# Substitutions in a nanobody directed at a DUF2853 family protein

The surface covered by the nanobody lay near the N-terminus of a DUF2853 family protein from Flavobacteriaceae. It comprised two helical stretches and adjoining loop residues, with a mixture of charged and nonpolar side chains.

Target sequence: MSKLDEKVGQYIEDVTKIVDKPDIDLLRKIAESMGPSIYNSDANTVASSDEEELKRVRKNFLVGKLGMEDSDKLNIAINAVIEKYGKSNRNKHRVVVYYLLTKYFNKEQVFK

Starting nanobody sequence: EVQLVESGGGLVQAGGSLRLSCVASGITGPLYFMAWYRQPPGNERDWVATIFGDKTFYADSVKGRFTVSRDNAKNTLYLQMNSLEPEDTATYYCWDFRRRIWGQGTLVTVSS

Predicted starting complex, target first:
């Protein structure tokens, strides 16, 4: 079992609780695109109460990776995704947050 | 060459049971990361269940009724389907996440 597959299994566990029709292949592709950072416990989760973490999600992922126009409206999407991930999930995997944002904005093509 | 061949589909009355098989050939090692999908007539393929190592995951619509399992000695993935409903009518496909291959499909028709 590869290290990537081990992490993807953790992401599947969370995503299947959140959405009815998970796109597991997209989830894998997003995990692959993040490279070694998914194995670093300091970098592989999103603390939803940490404003600096949410700023990084907005700038590095939404603007930088998905090509979104930078605006305060992106914060609305980030907050919606955090809420959808759920209060019961204290260790929000960054890959799952990115997956939910990719679906929110219909940006799946970025990972083809 | 790796191939997946599904079998066990057929016509069944609502409330009935079927067990689907997916035989994998040309694979070395265990069937570690596999899924069942289904395609209802005229619709897109929907995720049904995933087996990942010792963990299993299910779509909400089948949870409690379907069980995915595998027999690595026979290189076979199973889907036990109980309490079948007309909405379960579909062509069922197995998917190998590691090798990214589909089976040919097996038709399940559930009559009321």
């Amino acid at each position: 079992m590869s290290k990537l597959d081990e992490k993807v299994g953790q992401y599947i566990e969370d995503v299947t609780k959140i959405v009815d029709k998970p796109d597991i292949d997209l989830l894998r592709k997003i995990a692959e695109s993040m490279g070694p950072s998914i194995y670093n416990s300091d970098a592989n989760t999103v603390a939803s109460s940490d404003e600096e973490e949410l700023k990084r999600v907005r700038k590095n992922f939404l603007v930088g990776k998905l090509g979104m126009e930078d605006s305060d409206k992106l914060n609305i999407a980030i907050n919606a995704v955090i809420e959808k991930y759920g209060k019961s999930n204290r260790n929000k995997h960054r890959v799952v947050v990115y997956y939910l944002l990719t679906k929110y904005f219909n940006k799946e093509q970025v990972f083809k | 060459e790796v191939q997946l061949v599904e079998s066990g589909g057929g016509l069944v009355q609502a409330g009935g049971s079927l067990r689907l098989s997916c035989v994998a050939s040309g694979i070395t090692g265990p069937l570690y990361f596999m899924a069942w999908y289904r395609q209802p007539p005229g619709n897109e393929r929907d995720w049904v269940a995933t087996i990942f190592g010792d963990k299993t995951f299910y779509a909400d619509s089948v949870k409690g009724r379907f069980t995915v399992s595998r027999d690595n000695a026979k290189n076979t993935l199973y889907l036990q389907m109980n309490s079948l409903e007309p909405e379960d009518t579909a062509t069922y496909y197995c998917w190998d996440f590691r090798r990214r291959i589909w089976g040919q499909g097996t038709l399940v028709t559930v009559s009321s």

No experimental measurements were involved; all structures and binding effects were computational predictions. Residues were numbered sequentially along each chain, without an antibody numbering scheme. A script applied each set of substitutions to the best binder so far, termed the reference.

## Design 1: Tyr32 to Met and Phe33 to Leu

Both substitutions replaced aromatic CDR1 residues, whose contacts were unknown because the starting binder could not be placed reliably on the target. Predicted affinity afterwards stood below that of the reference. The variant also lacked a dependable pose, so no structural explanation was available.

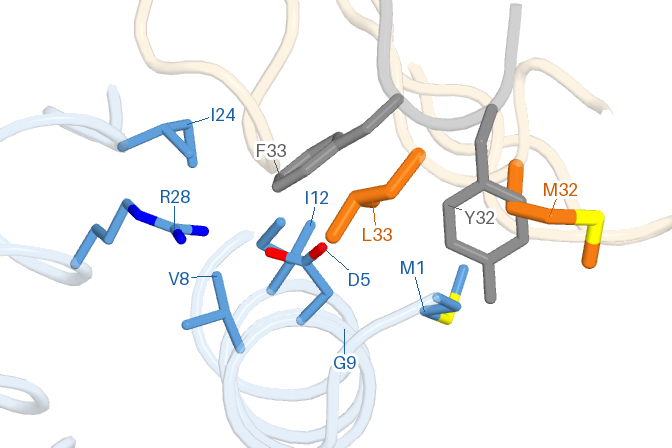
Tyr32 to Met and Phe33 to Leu, with old side chains in gray, new ones in orange, and target residues including Asp5, Ile12 and Arg28 in blue. Here and below, any dashes link polar atoms that lie close in one sampled model; the discussion ignores those that don't recur across predictions.

## Design 2: Phe52 to Arg

Binder Phe52, a CDR2 residue with no assignable contacts, was exchanged for a positively charged side chain. The binder ended up binding worse in the prediction. Its placement remained uncertain, leaving the cause unresolved.

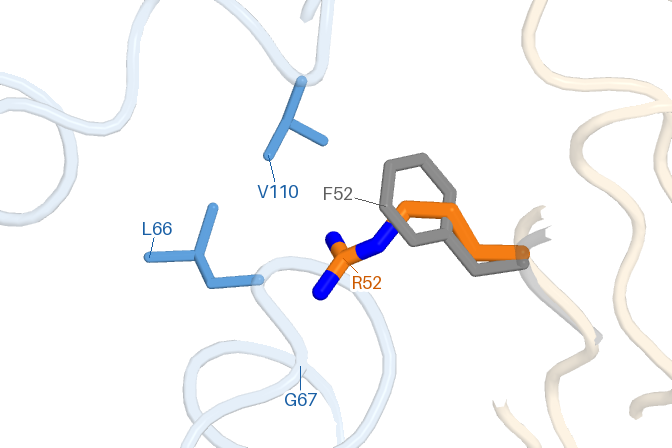
Phe52 to Arg, with the old binder superposed on the new pose and target Leu66, Gly67 and Val110 drawn.

## Design 3: Pro30 to Asp, Phe52 to Tyr and Phe97 to Tyr

An acid entered CDR1, and one ring each in CDR2 and CDR3 acquired a hydroxyl; none of the original residues had established contacts. The combination was expected to leave binding about as it was. No reliable pose emerged, and the starting binder remained the reference.

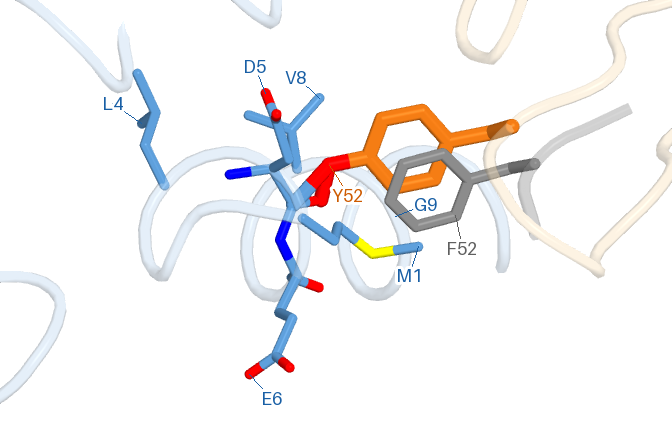
Phe52 to Tyr, with target residues including Asp5, Val8 and Gly9.

## Design 4: Tyr32 to Ser and Phe97 to Tyr

Binder Tyr32 in CDR1 was shortened and Phe97 in CDR3 again gained a hydroxyl, with their earlier contacts undefined. In terms of predicted binding, the variant was improved, and it became the reference.

The binder now adopted a credible pose, with its Tyr97 against target Ile24 and Asp25, while its Ser32 made no persistent contact. Removing the bulky ring at position 32 may have let the loops settle on the target, although neither substitution was tested alone.

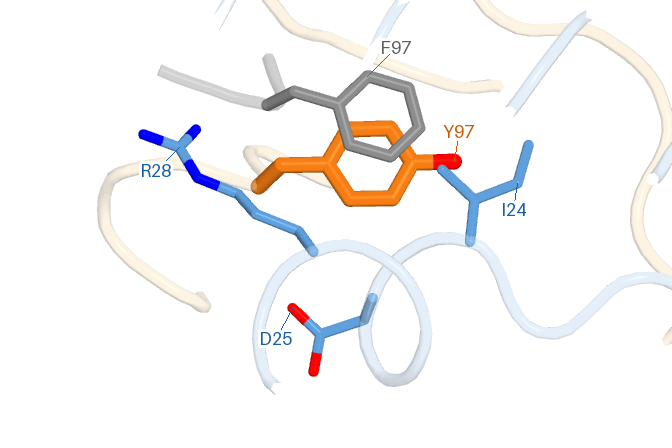
Phe97 to Tyr, with target Ile24, Asp25 and Arg28.

## Design 5: Gly53 to Asn and Arg98 to Met

Binder Gly53 in CDR2 had grazed target Met1. Binder Arg98 in CDR3 had formed a salt bridge with target Asp5 while lying near the similarly charged target Arg28. Computed affinity after the two substitutions stood far below that of the reference.

The binder could no longer be placed with confidence. Loss of the positive partner for target Asp5 was a plausible cause, but an effect of the new Asn53 could not be excluded.

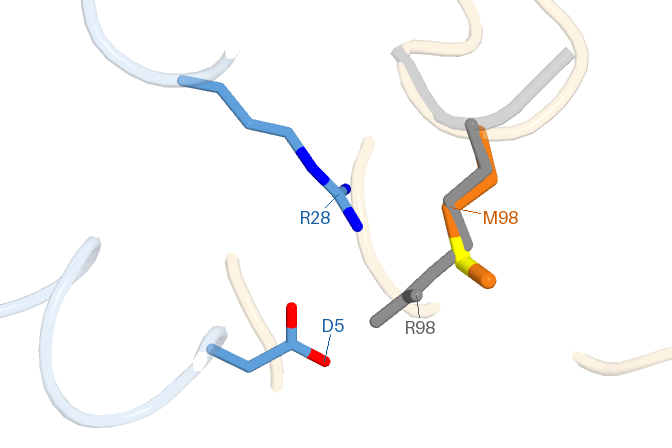
Arg98 to Met, superposed on the reference pose, with target Asp5 and Arg28.

## Design 6: Phe57 to Tyr

Binder Phe57 in CDR2 had rested against target Ile12 and Glu13. With tyrosine there, the modelled binder ended up binding far worse and had no dependable pose. The only addition was a hydroxyl, which suggested that the site lacked either room or a hydrogen-bond partner at the tip of the ring.

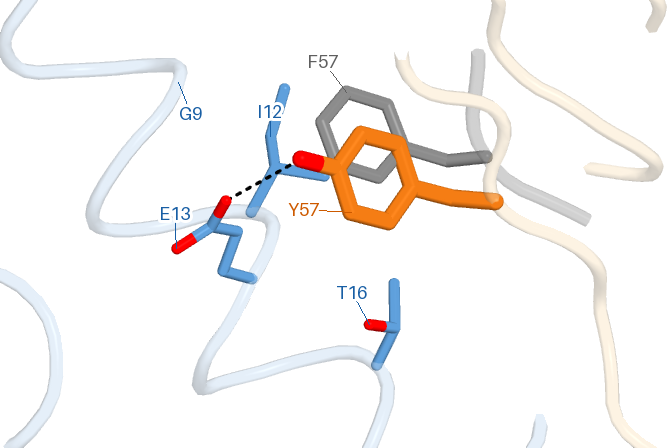
Phe57 to Tyr, with target Gly9, Ile12, Glu13 and Thr16.

## Design 7: Gly53 to Val

Binder Gly53, in marginal contact with target Met1, received a small branched side chain. The substitution was expected to improve binding and was carried into the reference.

The new valine lay against target Met1 and Asp5, so the gain probably came from covering surface that glycine could not reach. Binder Arg100 also came near target Arg28, a potentially repulsive pairing that was apparently tolerated.

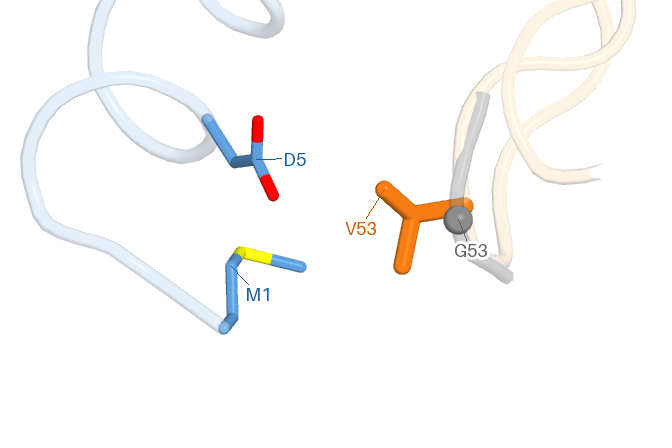
Gly53 to Val, with target Met1 and Asp5.

## Design 8: Tyr97 to Glu

In the reference, binder Tyr97 had leaned on target Ile24. As to predicted binding, the glutamate variant was severely impaired, and its pose was uncertain. The substitution probably removed useful nonpolar contact while bringing a negative charge close to target Asp25.

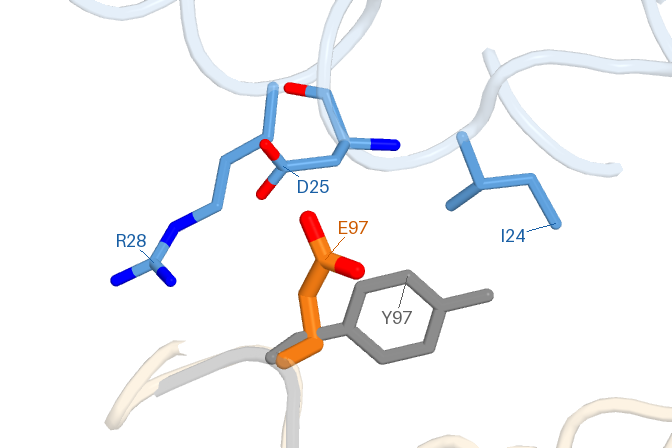
Tyr97 to Glu, superposed on the reference pose, with target Ile24, Asp25 and Arg28.

## Design 9: Phe33 to Tyr and Tyr97 to Ser

Binder Phe33 in CDR1 had spanned target Ile12, Ile24 and Arg28, sharing Ile24 with binder Tyr97. Predicted affinity after these substitutions stood far below that of the reference. No trustworthy pose remained. Either a hydroxyl introduced among the isoleucines or the loss of the ring at position 97 could have been responsible.

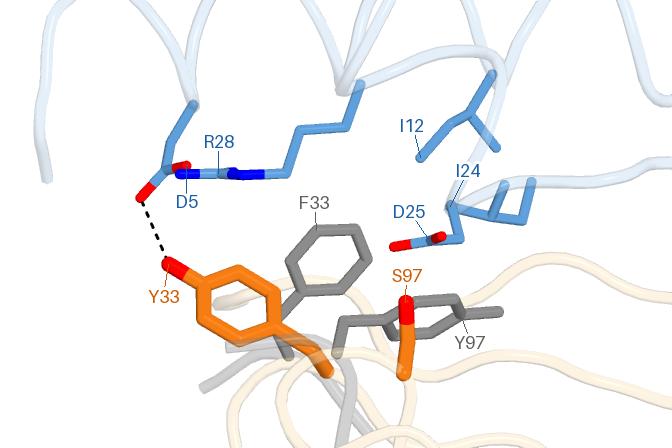
Phe33 to Tyr and Tyr97 to Ser, with target residues including Ile12, Ile24 and Arg28.

## Design 10: Arg100 to Leu

Binder Arg100 in CDR3 had made a salt bridge with target Asp25, close to the positive target residues Arg28 and Lys29. With leucine in its place, the binder ended up binding far worse in the calculation and lost its defined placement. The salt bridge was presumably worth more than any relief from neighboring like charges.

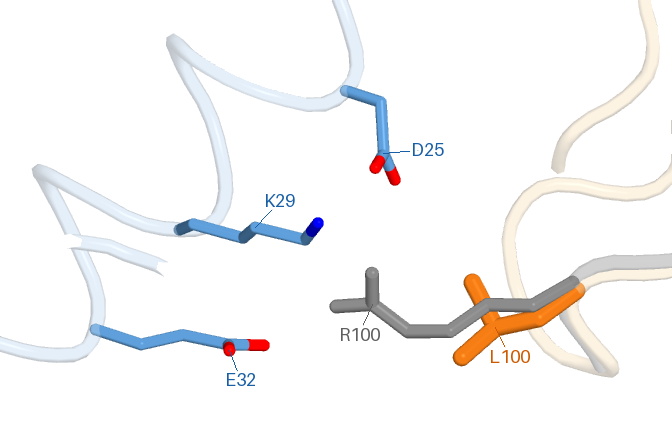
Arg100 to Leu, superposed on the reference pose, with target Asp25, Lys29 and Glu32.

## Design 11: Phe33 to Trp and Arg98 to His

Binder Phe33 had contacted target Ile12, Ile24 and Arg28, and binder Arg98 had paired with target Asp5. Replacing both was expected to weaken binding greatly. New contacts could not be assigned. Tryptophan may have been too large, and the shorter, mostly neutral histidine was unlikely to preserve the salt bridge, but the two effects were not separated.

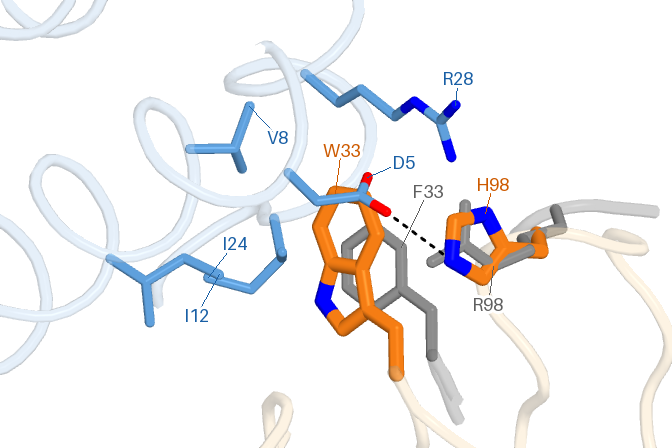
Phe33 to Trp and Arg98 to His, with target residues including Asp5, Ile12, Ile24 and Arg28.

## Design 12: Ser32 to Arg, Phe52 to Leu and Arg98 to Asp

Binder Ser32 had lacked a stable partner, and binder Phe52 had covered target Asp5, Val8, Gly9 and Ile12. Binder Arg98 had supplied the salt bridge to target Asp5. In predicted binding, the triple variant was greatly improved, and it became the reference.

Binder Arg32 took over the bridge to target Asp5, albeit near target Arg28, and binder Asp98 formed a new bridge with that arginine. The smaller Leu52 touched only target Asp5 and Val8. Elsewhere, binder Phe57 gained contact with target Gly9, and binder Val53 lost contact with target Asp5. Binder Lys55 exchanged a salt bridge with target Glu13 for contact with target Met1.

Providing opposite charges for both target Asp5 and Arg28 seemed the likeliest source of the gain, although no single substitution could be credited.

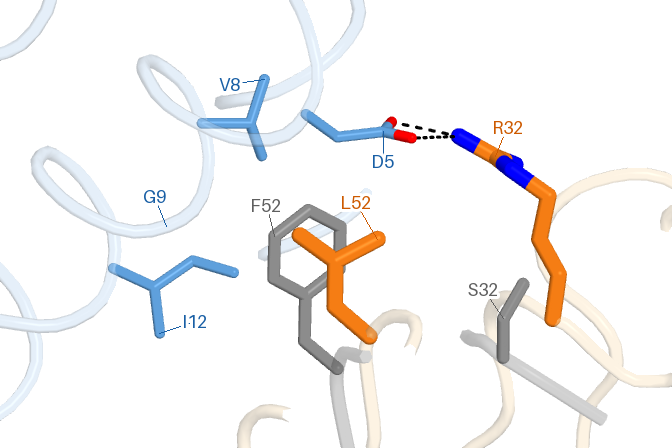
Phe52 to Leu and Ser32 to Arg, with target Asp5, Val8, Gly9 and Ile12.

## Design 13: Phe57 to Trp and Trp95 to Asn

Binder Phe57 had lain across target Gly9, Ile12 and Glu13, whereas Trp95 in CDR3 had made no consistent target contact. Modelled affinity after the substitutions stood below that of the reference.

The new Trp57 kept the same neighbors and added a hydrogen bond to target Glu13, and binder Arg32 was no longer close to target Arg28. These contacts did not explain the decline. Binder Trp95 may have supported the loop conformation from within the nanobody.

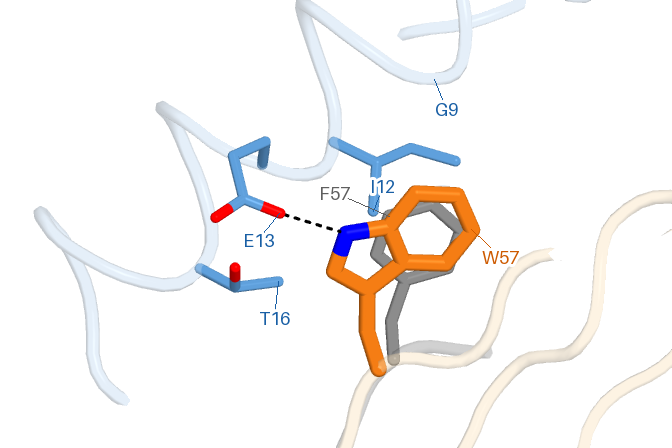
Phe57 to Trp, with target Gly9, Ile12, Glu13 and Thr16.

## Design 14: Thr50 to Phe and Asp54 to Asn

In CDR2, binder Thr50 had abutted target Ile24, and binder Asp54 had only brushed target Met1. With both replaced, the binder ended up with far worse predicted binding and no reliable pose. A phenyl ring may have overcrowded the space around target Ile24, though the lost charge at binder position 54 could also have mattered.

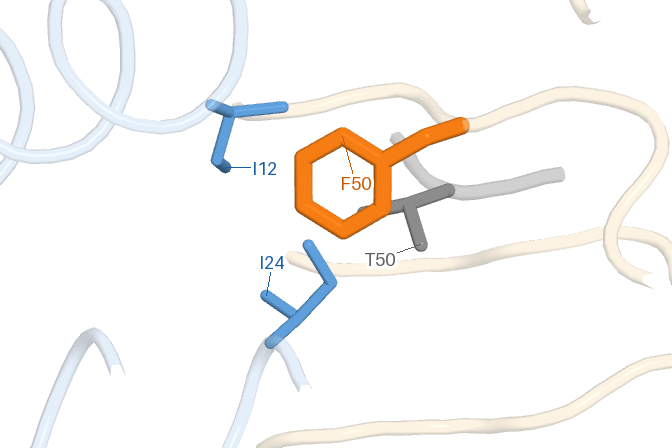
Thr50 to Phe, with target Ile12 and Ile24.

## Design 15: Asp54 to Asn and Tyr97 to Ala

Binder Asp54 had been in slight contact with target Met1. Binder Tyr97 had sat against target Ile24 and Asp25 and made a backbone hydrogen bond to target Arg28. The substitutions were expected to weaken binding sharply.

The pose became indeterminate. Removal of the tyrosine ring was a reasonable explanation, but Asp54 to Asn was shared with design 14 and could not be assumed harmless.

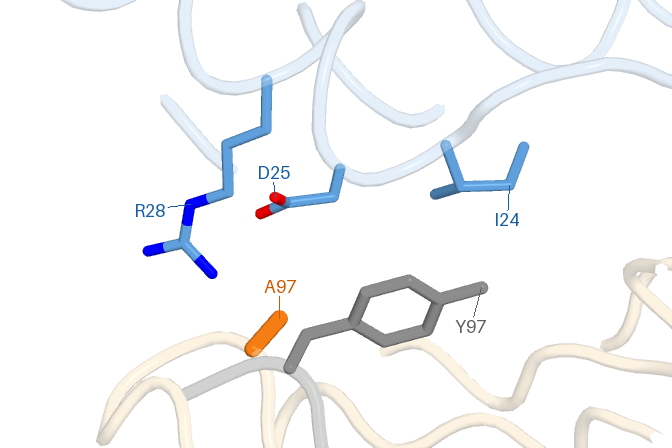
Tyr97 to Ala, with target Ile24, Asp25 and Arg28.

## Design 16: Phe33 to Glu, Thr50 to Arg and Val53 to Phe

Binder Phe33 had engaged target Ile12, Ile24 and Arg28, while binder Thr50 and Val53 had touched target Ile24 and Met1, respectively. In computed binding, the variant was strongly impaired, and it could not be positioned reliably. Placing two charged side chains against the nonpolar isoleucines was probably costly; the contribution of the larger residue at position 53 was unknown.

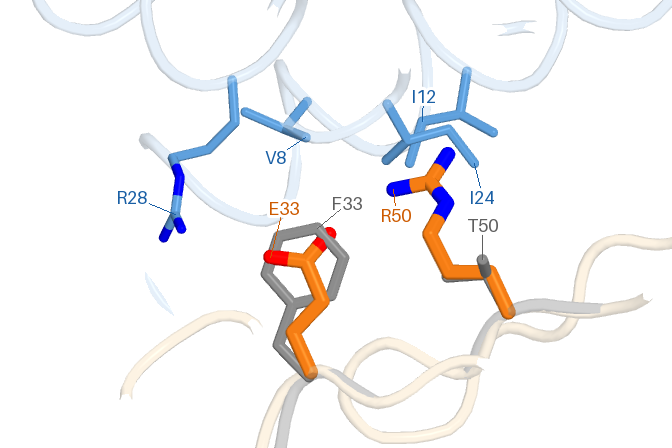
Phe33 to Glu and Thr50 to Arg, superposed on the reference pose, with target Val8, Ile12, Ile24 and Arg28.

## Design 17: Phe33 to Tyr, Leu52 to Ile and Phe57 to Pro

Binder Phe33 and Phe57 had both contacted target Ile12 and nearby residues, and binder Leu52 had met target Asp5 and Val8. Predicted affinity after the three substitutions stood far below that of the reference.

No dependable pose was obtained. Proline removed an aromatic surface and may have distorted the backbone, while the hydroxyl at position 33 and the altered branching at position 52 may also have disturbed the fit.

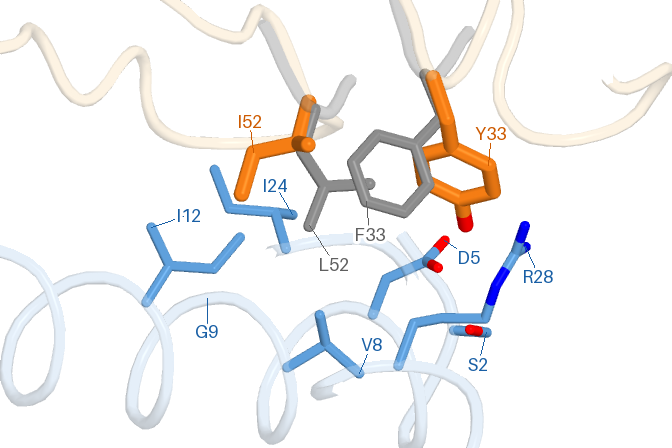
Phe33 to Tyr and Leu52 to Ile, superposed on the reference pose, with target residues including Asp5, Val8, Ile12 and Ile24.

## Design 18: Tyr97 to Trp

Binder Tyr97, which had contacted target Ile24, Asp25 and Arg28, was replaced by a larger aromatic residue. This was expected to weaken binding markedly, and the binder's placement became uncertain. Aromatic character alone thus appeared insufficient; the site probably depended on the size of tyrosine, and possibly on its hydroxyl.

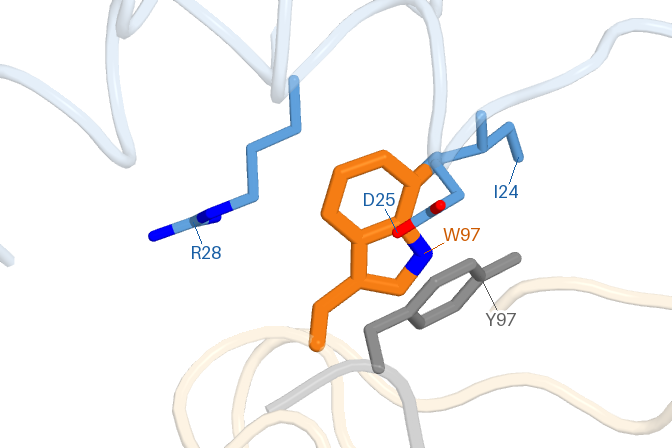
Tyr97 to Trp, with target Ile24, Asp25 and Arg28.

## The final binder

Design 12 was the best overall, with a confidently modelled interface and far better predicted binding than the starting nanobody. It carried Tyr32 to Arg, Phe52 to Leu, Gly53 to Val, Phe97 to Tyr and Arg98 to Asp.

Final sequence: EVQLVESGGGLVQAGGSLRLSCVASGITGPLRFMAWYRQPPGNERDWVATILVDKTFYADSVKGRFTVSRDNAKNTLYLQMNSLEPEDTATYYCWDYDRRIWGQGTLVTVSS

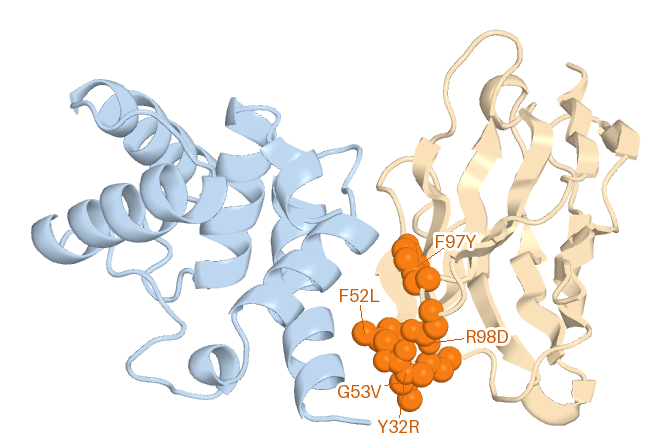
The final complex, with the target in pale blue, the binder in pale orange and side chains that differ from the start as orange spheres.

## What the predictions favored

The predictions favored a close nonpolar fit around target Ile12 and Ile24, supplied by binder Phe33, Phe57 and Tyr97 together with the small Thr50. Framework Trp47, which was never varied, covered target Thr16, Pro22 and Ile24. Toward the target's N-terminus, the best binder used modest aliphatic side chains, Leu52 and Val53.

Around this center, the favored arrangement paired binder Arg32 with target Asp5, binder Asp98 with target Arg28, and binder Arg100 with target Asp25. Framework Asp46 added a salt bridge to target Lys21, while the proximity of binder Asp60 to target Asp20 went untested. Replacing binder Arg98 was favorable only in the design that gave target Asp5 another positive partner.

The clearest changes to avoid, each tested alone, were a hydroxyl on binder Phe57, an acid or a larger ring at position 97, and leucine in place of Arg100. Every design that altered binder Phe33 or Thr50 also had weaker predicted binding, though always alongside other substitutions. Overall, the predictions favored keeping the size and polarity of the central rings found in the final binder and giving target Asp5, Asp25 and Arg28 each an oppositely charged partner.